# Nanobody design against the RNA-binding protein KhpA

The target is KhpA, an RNA-binding protein from bacteria of the Terrabacteria group. The site is a helical surface on which nonpolar side chains lie alongside several arginines.

Target sequence: MTDADPDLTPEIDEQVASSDADPVERLSGLVSYLAANLVDEPDTVRVDAERRGQNVHLSLRVPETELGKVIGRQGRIARAMRTALMIAGSRHHVRATLDIEG

Starting nanobody (VHH, 118 residues): QVQLQESGGGLVQPGGSLRLSCAASGSISDIIMMGWYRQVPGKERELVATIASGGKPDFADSARGRFTISRGNAKNTVYLQMNNLKPEDTAVYYCWSLSIAGGGEETWGQGTQVTVSS

Structure prediction before any mutation:
């Protein structure tokens, strides 16, 4: 028997295969990454996520002064984020939705 | 403004491989995500793969396990390695980017044809 322990820190090899065992964490991390790059004050970004069956609902909150940066002209940034979330969720067989609030 | 240029398409037999390249120029520091779409005539473009700056790649189900996406050394080039190609992979492949320029912009390349046929 090897002395492997499930709590031992595994090797960091997940970056090639996408290590996201938890789709909620993966999708929340993606939204947080995108929003933090889009706004002037990344520390103001809040992301909450809730899974209900095969659906993950994410809520992105930013101050009203940053809202236009995450929505984009004619909603183009918001649409791009939703599209990226869709394919990130498909790996885990979940449908991701995103609400953006001020 | 960002400009994108694809290369690497062509004709290949089923089971073969192709590597697509996309070079970005212009305001490349504003790019936060790049990826590949594909389009079959008469249908809408579908997202195939994305890679965020400093982040992990994601793939549509149709591509997962057969395609990989990677970034070149210069950080302004993205590759799509396509293995075990099938006739249903036949499409025009478009490089795509999302940038923060101008309050958020999508940019598309002109497309490169991939044909998988016996």
């Amino acid at each position: 028997m090897t002395d492997a322990d499930p709590d031992l820190t595994p090797e960091i090899d997940e970056q090639v295969a996408s290590s996201d065992a938890d789709p909620v964490e993966r999708l929340s991390g993606l939204v947080s990454y995108l929003a933090a790059n889009l706004v002037d004050e990344p520390d103001t970004v809040r992301v909450d996520a809730e899974r209900r069956g095969q659906n993950v609902h994410l809520s992105l909150r930013v101050p009203e002064t940053e809202l236009g940066k995450v929505i984009g002209r004619q909603g183009r940034i918001a649409r791009a984020m939703r599209t990226a979330l869709m394919i990130a969720g498909s790996r885990h067989h979940v449908r991701a939705t995103l609400d953006i609030e001020g | 403004q960002v400009q994108l240029q694809e290369s690497g398409g062509g004709l290949v037999q089923p089971g073969g491989s192709l590597r697509l390249s996309c070079a970005a120029s212009g305001s490349i520091s504003d790019i936060i995500m790049m990826g590949w779409y594909r389009q079959v005539p008469g249908k809408e473009r579908e997202l195939v793969a994305t890679i965020a700056s400093g982040g992990k790649p994601d793939f549509a189900d149709s591509a997962r396990g057969r395609f990989t996406i990677s970034r070149g050394n210069a950080k302004n080039t993205v590759y799509l390695q396509m293995n075990n190609l099938k006739p249903e992979d036949t499409a025009v492949y478009y490089c795509w980017s999302l940038s923060i320029a101008g309050g958020g912009e999508e940019t598309w390349g002109q497309g490169t044809q991939v044909t998988v046929s016996s």

None of these binders has been made or assayed, so all structures and effects on binding are computed. Residues are numbered sequentially along each chain, without an antibody numbering scheme.

In the starting model, CDR1 lies against target Tyr33, Leu34, Asn37 and Leu38, while CDR2 and the framework cover target Ile87 and its neighbors. CDR3 reaches target Leu38, Arg79 and Ala80. Each trial is compared with the parent sequence, the best design up to that point.

## Trial 1: Position 52

Ala52→Leu in CDR2 is expected to enhance affinity. Alanine packs against target Tyr33 alone, whereas leucine also reaches target Leu30, probably burying more nonpolar surface. Elsewhere, binder Asp61 gains a hydrogen bond to target Ser90, Trp96 meets target Ala80 and Glu105 pairs with target Arg73, although Lys56 loses a hydrogen bond. Leu52 enters the parent sequence.

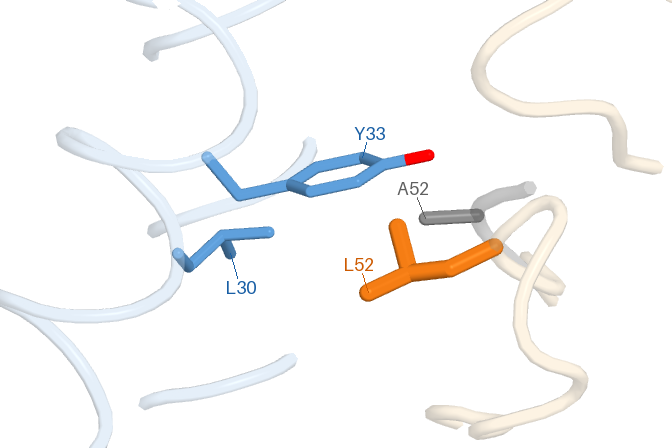
Ala52→Leu beside target Leu30 and Tyr33, with the old side chain gray, the new one orange and target residues blue. In every panel, a dashed line is a polar contact in that particular model; the description keeps to bonds found in a majority of the models.

## Trial 2: Position 104

Gly104→Asp in CDR3 is predicted to be beneficial. Glycine grazes target Leu38 and Ile77, and aspartate only brushes target Arg73, so the gain may come from neighboring residues. Binder Ala101 now packs against target Lys69, and Glu105 contacts target Gly72 and hydrogen-bonds to the Arg73 backbone. Binder Thr50 and Ile100 lose their packing on target Ile87 and Leu38, respectively. Asp104 is carried forward.

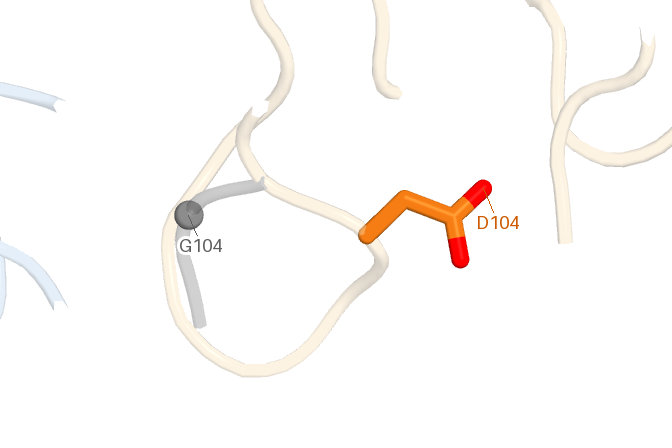
Gly104→Asp, with the old binder superimposed on the new pose and no target residue near enough to draw.

## Trial 3: Positions 59, 100 and 103

Together, Phe59→Tyr in CDR2 and Ile100→Asn and Gly103→Leu in CDR3 are predicted to be neutral. Old and new residues alike make only glancing contact, at position 59 with target Ile87 and Ser90, and at position 100 with target Asn37 and Leu38. Leu103 gives up glycine's faint contact with target Arg73, and binder Ile32 slips off target Leu34. The parent sequence is unchanged.

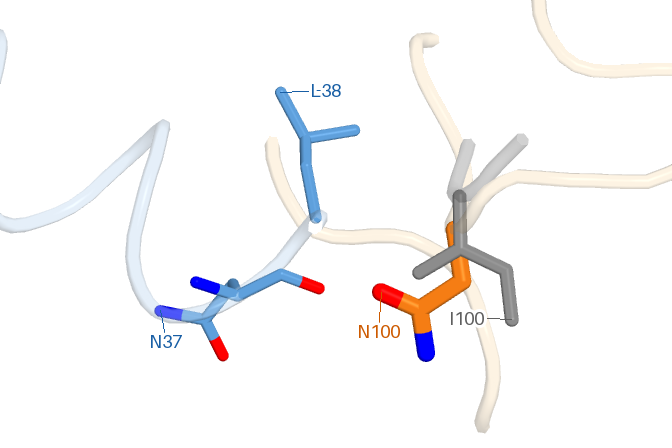
Ile100→Asn next to target Asn37 and Leu38.

## Trial 4: Positions 32, 98 and 105

Ile32→Leu in CDR1, with Leu98→Val and Glu105→Phe in CDR3, gives a far poorer predicted binder, with no reliable pose. In the parent sequence, Ile32 rests on target Leu34, Asn37 and Leu38, Leu98 on target Ile77 and Ala80, and Glu105 forms salt bridges with target Arg73 and Arg76. Phenylalanine cannot replace those charge pairs, but any of the three substitutions could be responsible. None is kept.

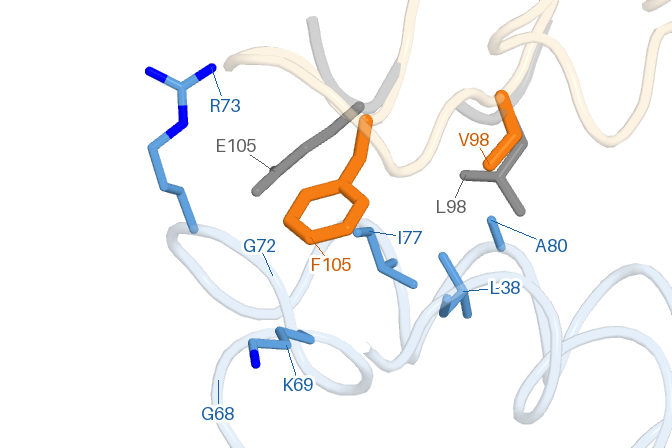
Glu105→Phe and Leu98→Val overlaid on the earlier pose, near target residues including Arg73, Ile77 and Ala80.

## Trial 5: Position 50

Thr50→Tyr in CDR2 is expected to reduce affinity sharply. Threonine hardly reaches target Ile87, while tyrosine packs against both Ala84 and Ile87. However, the pose shifts, and binder Ile32 loses its contact with target Asn37, as does Met33 with target Leu34. In this parent sequence, fitting the ring may cost more at CDR1 than it gains locally. Threonine stays.

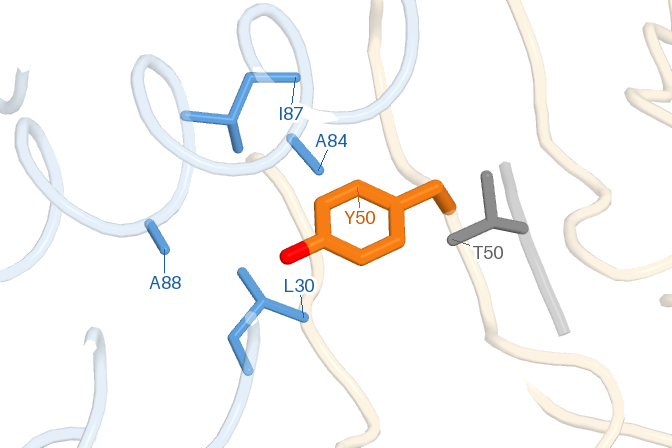
Thr50→Tyr among target Leu30, Ala84, Ile87 and Ala88.

## Trial 6: Positions 56, 100 and 106

The combination of Lys56→Phe in CDR2 with Ile100→Leu and Glu106→Pro in CDR3 is predicted to be highly damaging. The nanobody adopts a different pose. Position 56 trades a like-charge approach to target Arg26 for packing on Tyr33, and position 100 moves from the edge of target Asn37 and Leu38 to Ile77. Pro106 loses glutamate's light contacts with target Arg76, Arg79 and Ala80. Proline may distort the loop, though its effect is not isolated. The set is dropped.

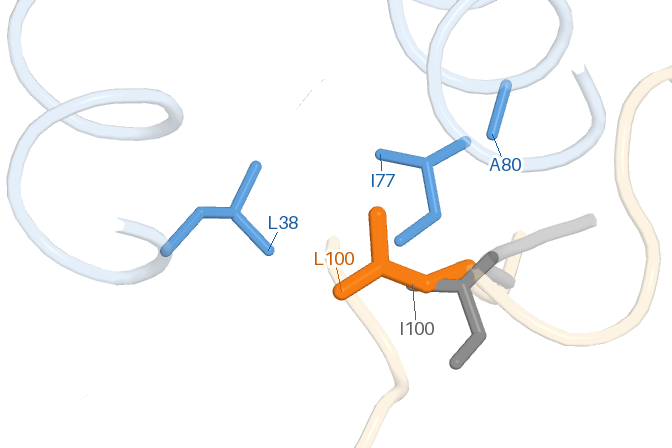
Ile100→Leu near target Leu38, Ile77 and Ala80, with the old binder superimposed on the new pose.

## Trial 7: Positions 101, 103 and 106

With Ala101→Leu, Gly103→Ala and Glu106→Asp, all in CDR3, the design is far inferior by the score and has no dependable pose. In the parent sequence, Ala101 packs against target Lys69, while the other two positions only skim the target. These modest contacts do not explain so large a loss, and the substitutions are discarded.

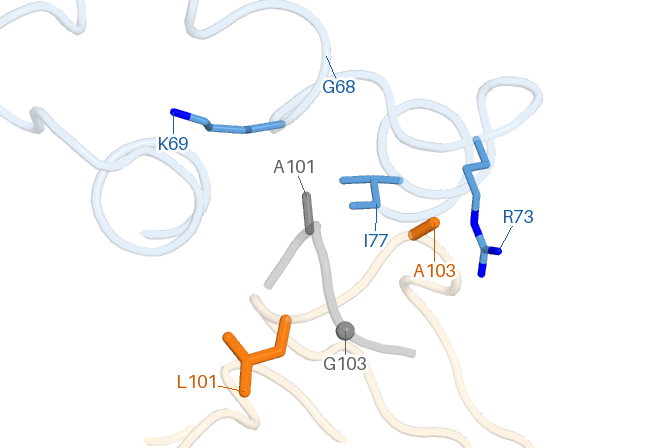
Ala101→Leu and Gly103→Ala overlaid on the earlier pose, with target Gly68, Lys69, Arg73 and Ile77.

## Trial 8: Positions 28, 56 and 106

Ile28→Thr in CDR1, Lys56→Phe in CDR2 and Glu106→Pro in CDR3 are jointly predicted to be strongly deleterious. The complex cannot be modelled with confidence. Ile28 has no stable target contact to lose, and the other two substitutions recur from trial 6. Suspicion therefore falls on that pair, without distinguishing between them. The parent sequence stands.

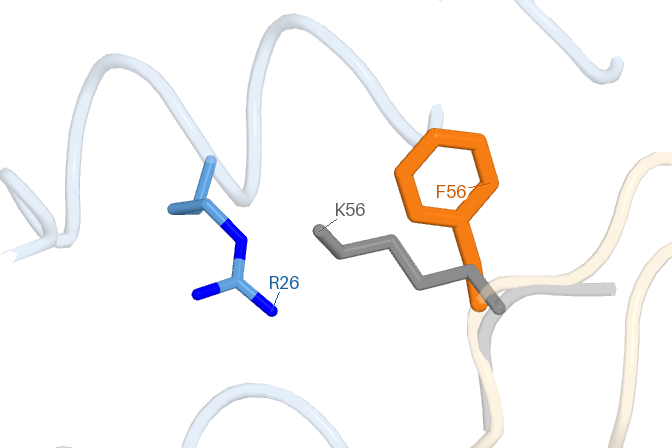
Lys56→Phe overlaid on the earlier pose beside target Arg26.

## Trial 9: Position 103

Gly103→Leu alone in CDR3 yields a much poorer predicted binder, lacking a credible pose. Glycine only brushes target Arg73, so lost contacts do not account for this. The same substitution is tolerated with its companions in trial 3, suggesting that its effect depends on the surrounding sequence. Glycine is retained.

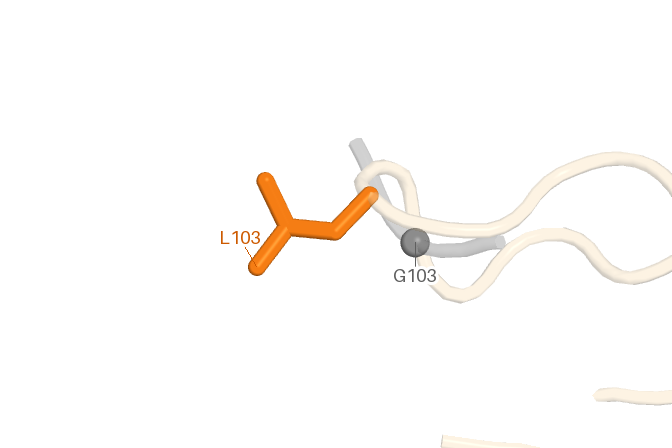
Gly103→Leu overlaid on the earlier pose, with no target residue close enough to show.

## Trial 10: Position 52

Leu52→Phe in CDR2 is expected to reduce affinity greatly. No trustworthy pose emerges. Leucine fits against target Leu30 and Tyr33, and a larger, rigid ring may not suit that space despite being nonpolar too. Leu52 remains.

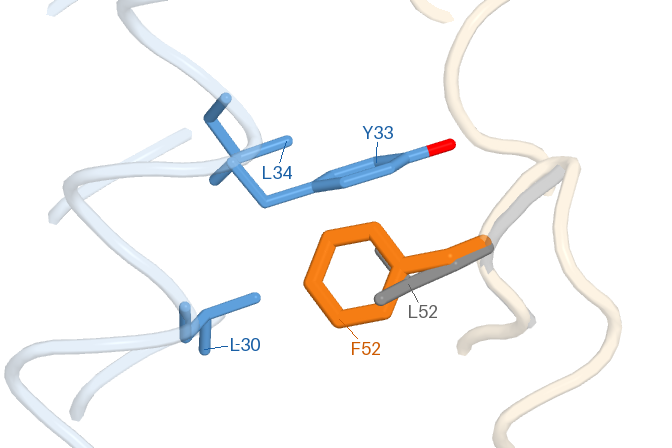
Leu52→Phe overlaid on the earlier pose, by target Leu30, Tyr33 and Leu34.

## Trial 11: Positions 50, 100 and 104

Thr50→Tyr in CDR2, with Ile100→Asn and Asp104→Gly in CDR3, is predicted to be advantageous. Tyr50 packs against target Ala84 and Ile87, which threonine scarcely reaches. Asn100 replaces a loose nonpolar contact with a hydrogen bond to the backbone of target Asn37. Position 104 leaves target Arg73 and lies lightly against Leu38, Lys69 and Ile77.

The pose shifts. Binder Ile32 gains a backbone hydrogen bond to target Tyr33, Asp58 a salt bridge with target Arg91, and Arg64 a hydrogen bond to the target Ile87 backbone. In exchange, binder Ile32 and Met33 leave target Leu34, and Met33 also leaves target Ala84.

Tyr50 alone is predicted to be damaging in trial 5, so the CDR3 changes may let the nanobody accommodate the ring. No one substitution can take the credit, and all three enter the parent sequence.

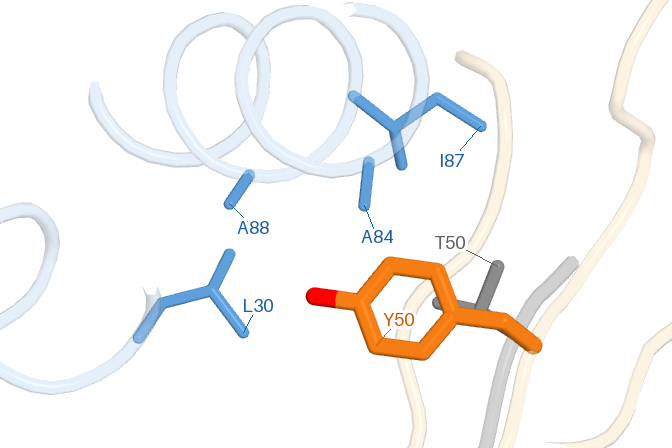
Thr50→Tyr with target Leu30, Ala84, Ile87 and Ala88 around it.

## Trial 12: Position 102

Gly102→Asp in CDR3 is predicted to be tolerated, with no clear gain. Neither residue holds a steady target contact, so the charge probably faces solvent. Binder Arg64 loses its hydrogen bond to target Ile87, and Glu106 its packing on target Arg76, at little apparent cost. The substitution is not adopted.

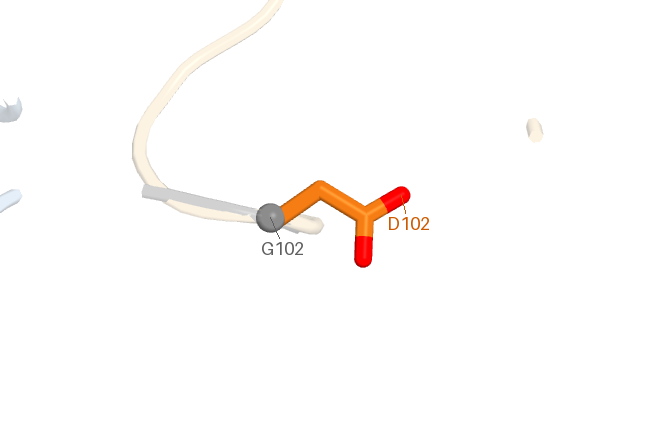
Gly102→Asp, with no target residue within drawing range.

## Trial 13: Position 98

Leu98→Asp in CDR3 is predicted to be severely deleterious, and the pose becomes unreliable. Leucine packs against target Ile77. Aspartate likely removes that packing and places a charge against a nonpolar surface, where shedding water is costly. Leucine is kept.

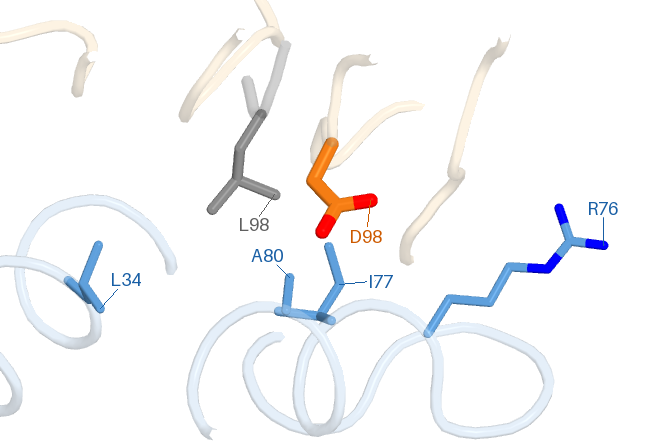
Leu98→Asp near target Leu34, Arg76, Ile77 and Ala80.

## Trial 14: Position 53

Ser53→Met in CDR2 is expected to leave affinity about the same. Both side chains just graze target Tyr33, so the added length seems to find little to cover. Binder Met33 regains contact with target Leu34, but the parent sequence does not change.

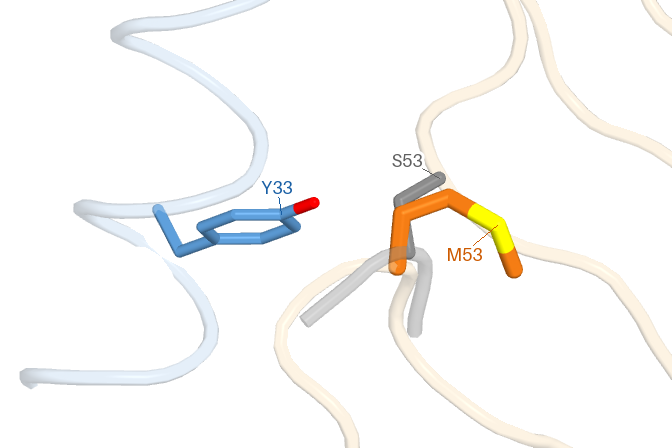
Ser53→Met beside target Tyr33.

## Trial 15: Position 52

Leu52→Phe in CDR2, now alongside Tyr50, is markedly inferior by the score. The ring keeps contact with target Tyr33 but exchanges Leu30 for Leu34 and Asn37. As the pose shifts, binder Ile32 loses its hydrogen bond to target Tyr33 and its packing on Asn37, and Arg64 loses its bond to target Ile87. Binder Gly103 gains a backbone hydrogen bond with target Arg73, apparently too little to compensate. As in trial 10, phenylalanine seems too bulky, and leucine stays.

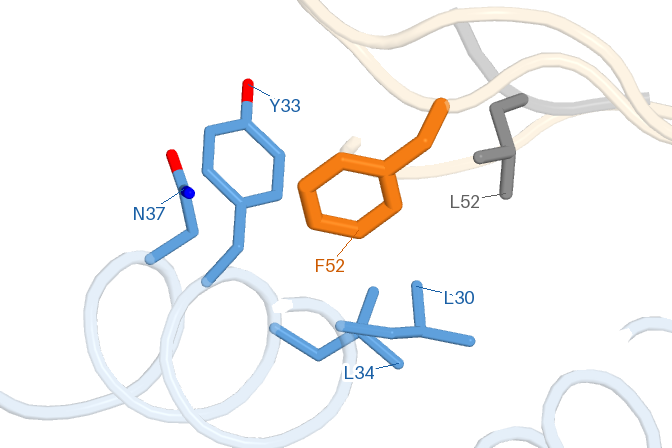
Leu52→Phe against target Leu30, Tyr33, Leu34 and Asn37.

## Trial 16: Position 105

Glu105→Trp in CDR3 is predicted to be neutral. In this parent sequence glutamate no longer forms its earlier salt bridges, and both residues merely skim target Ile77, which may explain the indifference. Binder Gly104 gains a backbone hydrogen bond with target Lys69, while Glu106 stops packing on target Arg76. Glutamate is retained.

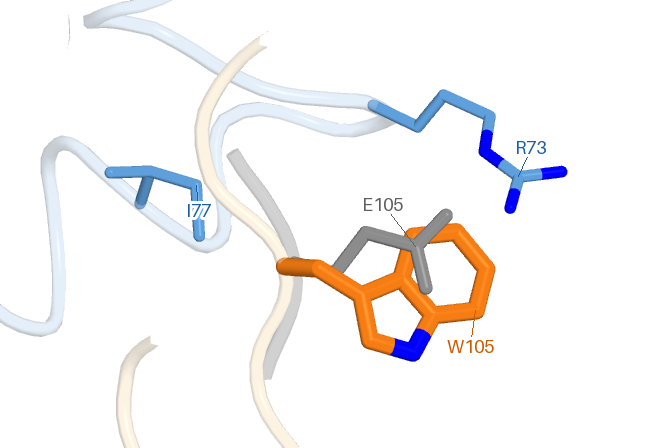
Glu105→Trp near target Arg73 and Ile77.

## Trial 17: Position 103

Gly103→Trp in CDR3 gives an equivalent predicted binder. Glycine lightly touches target Gly68 and Lys69, and tryptophan packs on Gly68 without evident benefit. Size alone therefore seems unlikely to explain trial 9, although the parent sequence differs. Gly103 stays.

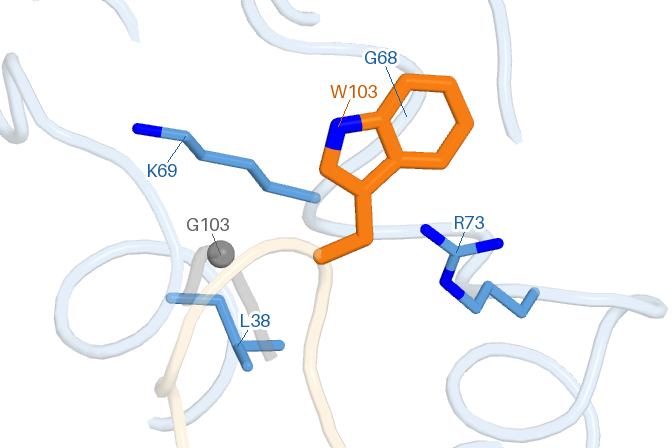
Gly103→Trp with target Leu38, Gly68, Lys69 and Arg73.

## Trial 18: Positions 57, 58 and 98

Pro57→Trp and Asp58→Asn in CDR2, plus Leu98→Met in CDR3, are expected to reduce affinity substantially. The pose shifts, taking position 57 from the edge of target Arg91 to Gly29. Asn58 loses aspartate's salt bridge with target Arg91 and only grazes Arg26. Met98 keeps target Ile77 and adds Leu38, and binder Leu47 and Tyr50 also gain contacts. However, binder Asp61 and Arg64 lose their hydrogen bonds to target Ser90 and Ile87. Losing this polar cluster may outweigh the added packing, though the substitutions cannot be judged separately. None is carried forward.

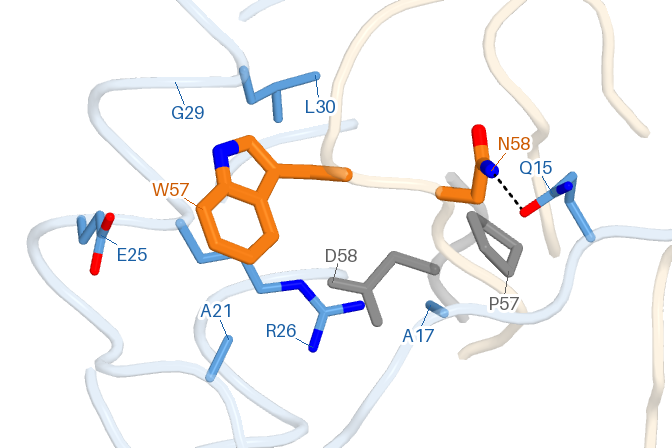
Pro57→Trp and Asp58→Asn near target residues including Arg26, Gly29 and Leu30, with the old binder superimposed on the new pose.

## Trial 19: Position 53

Ser53→Thr in CDR2 is predicted to be neutral. Like serine and methionine, threonine makes only marginal contact with target Tyr33, suggesting that this side chain contributes little. Serine remains.

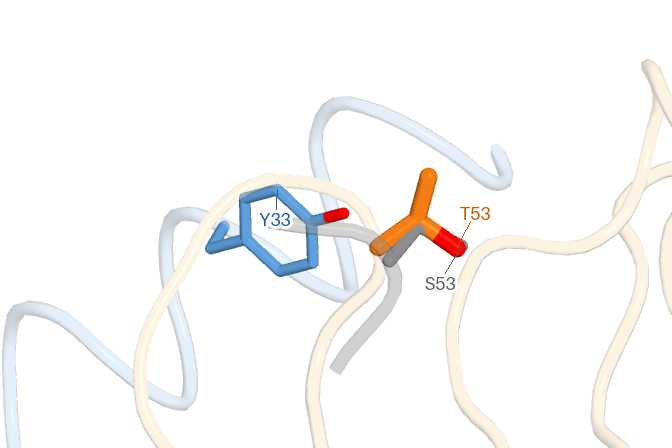
Ser53→Thr next to target Tyr33.

## The resulting design

The best design comes from trial 11. It is a far better predicted binder than the starting nanobody, with a confidently modelled interface. It carries Thr50→Tyr, Ala52→Leu and Ile100→Asn, and position 104 is again glycine.

Final sequence: QVQLQESGGGLVQPGGSLRLSCAASGSISDIIMMGWYRQVPGKERELVAYILSGGKPDFADSARGRFTISRGNAKNTVYLQMNNLKPEDTAVYYCWSLSNAGGGEETWGQGTQVTVSS

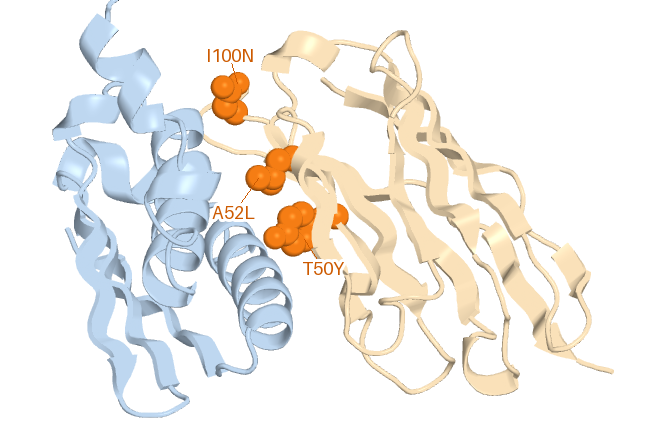
The final complex, with the target pale blue, the binder pale orange and side chains that differ from the start as orange spheres.

## What KhpA wants from a binder

The predictions favor nonpolar side chains sized to the helical surface. The clearest cases are leucine at binder position 52, against target Leu30 and Tyr33, and leucine at 98, against target Ile77. Tyr50 covers target Ala84 and Ile87, but is favored only in combination with Asn100 and Gly104. Binder Ile32 adds packing on target Asn37 and Leu38, Leu47 on target Thr83 and Ile87, and Trp96 on target Ala80, though their individual contributions are untested.

Around this packing, the models place acidic residues opposite arginines: binder Asp58 with target Arg91, and Glu106 with target Arg79. Hydrogen bonds link binder Asn100 to target Asn37, the Ile32 backbone to target Tyr33, Asp61 to target Ser90, and Arg64 to target Ile87.

The predictions argue against phenylalanine at binder position 52 and aspartate at 98 and, less directly, against combining Phe56 with Pro106 or disturbing the cluster around Asp58. In the final design, positions 53, 102, 103 and 105 tolerate the substitutions tried but gain nothing. Added contacts are not favored for their own sake, since several variants that make them also shift the pose and lose established ones.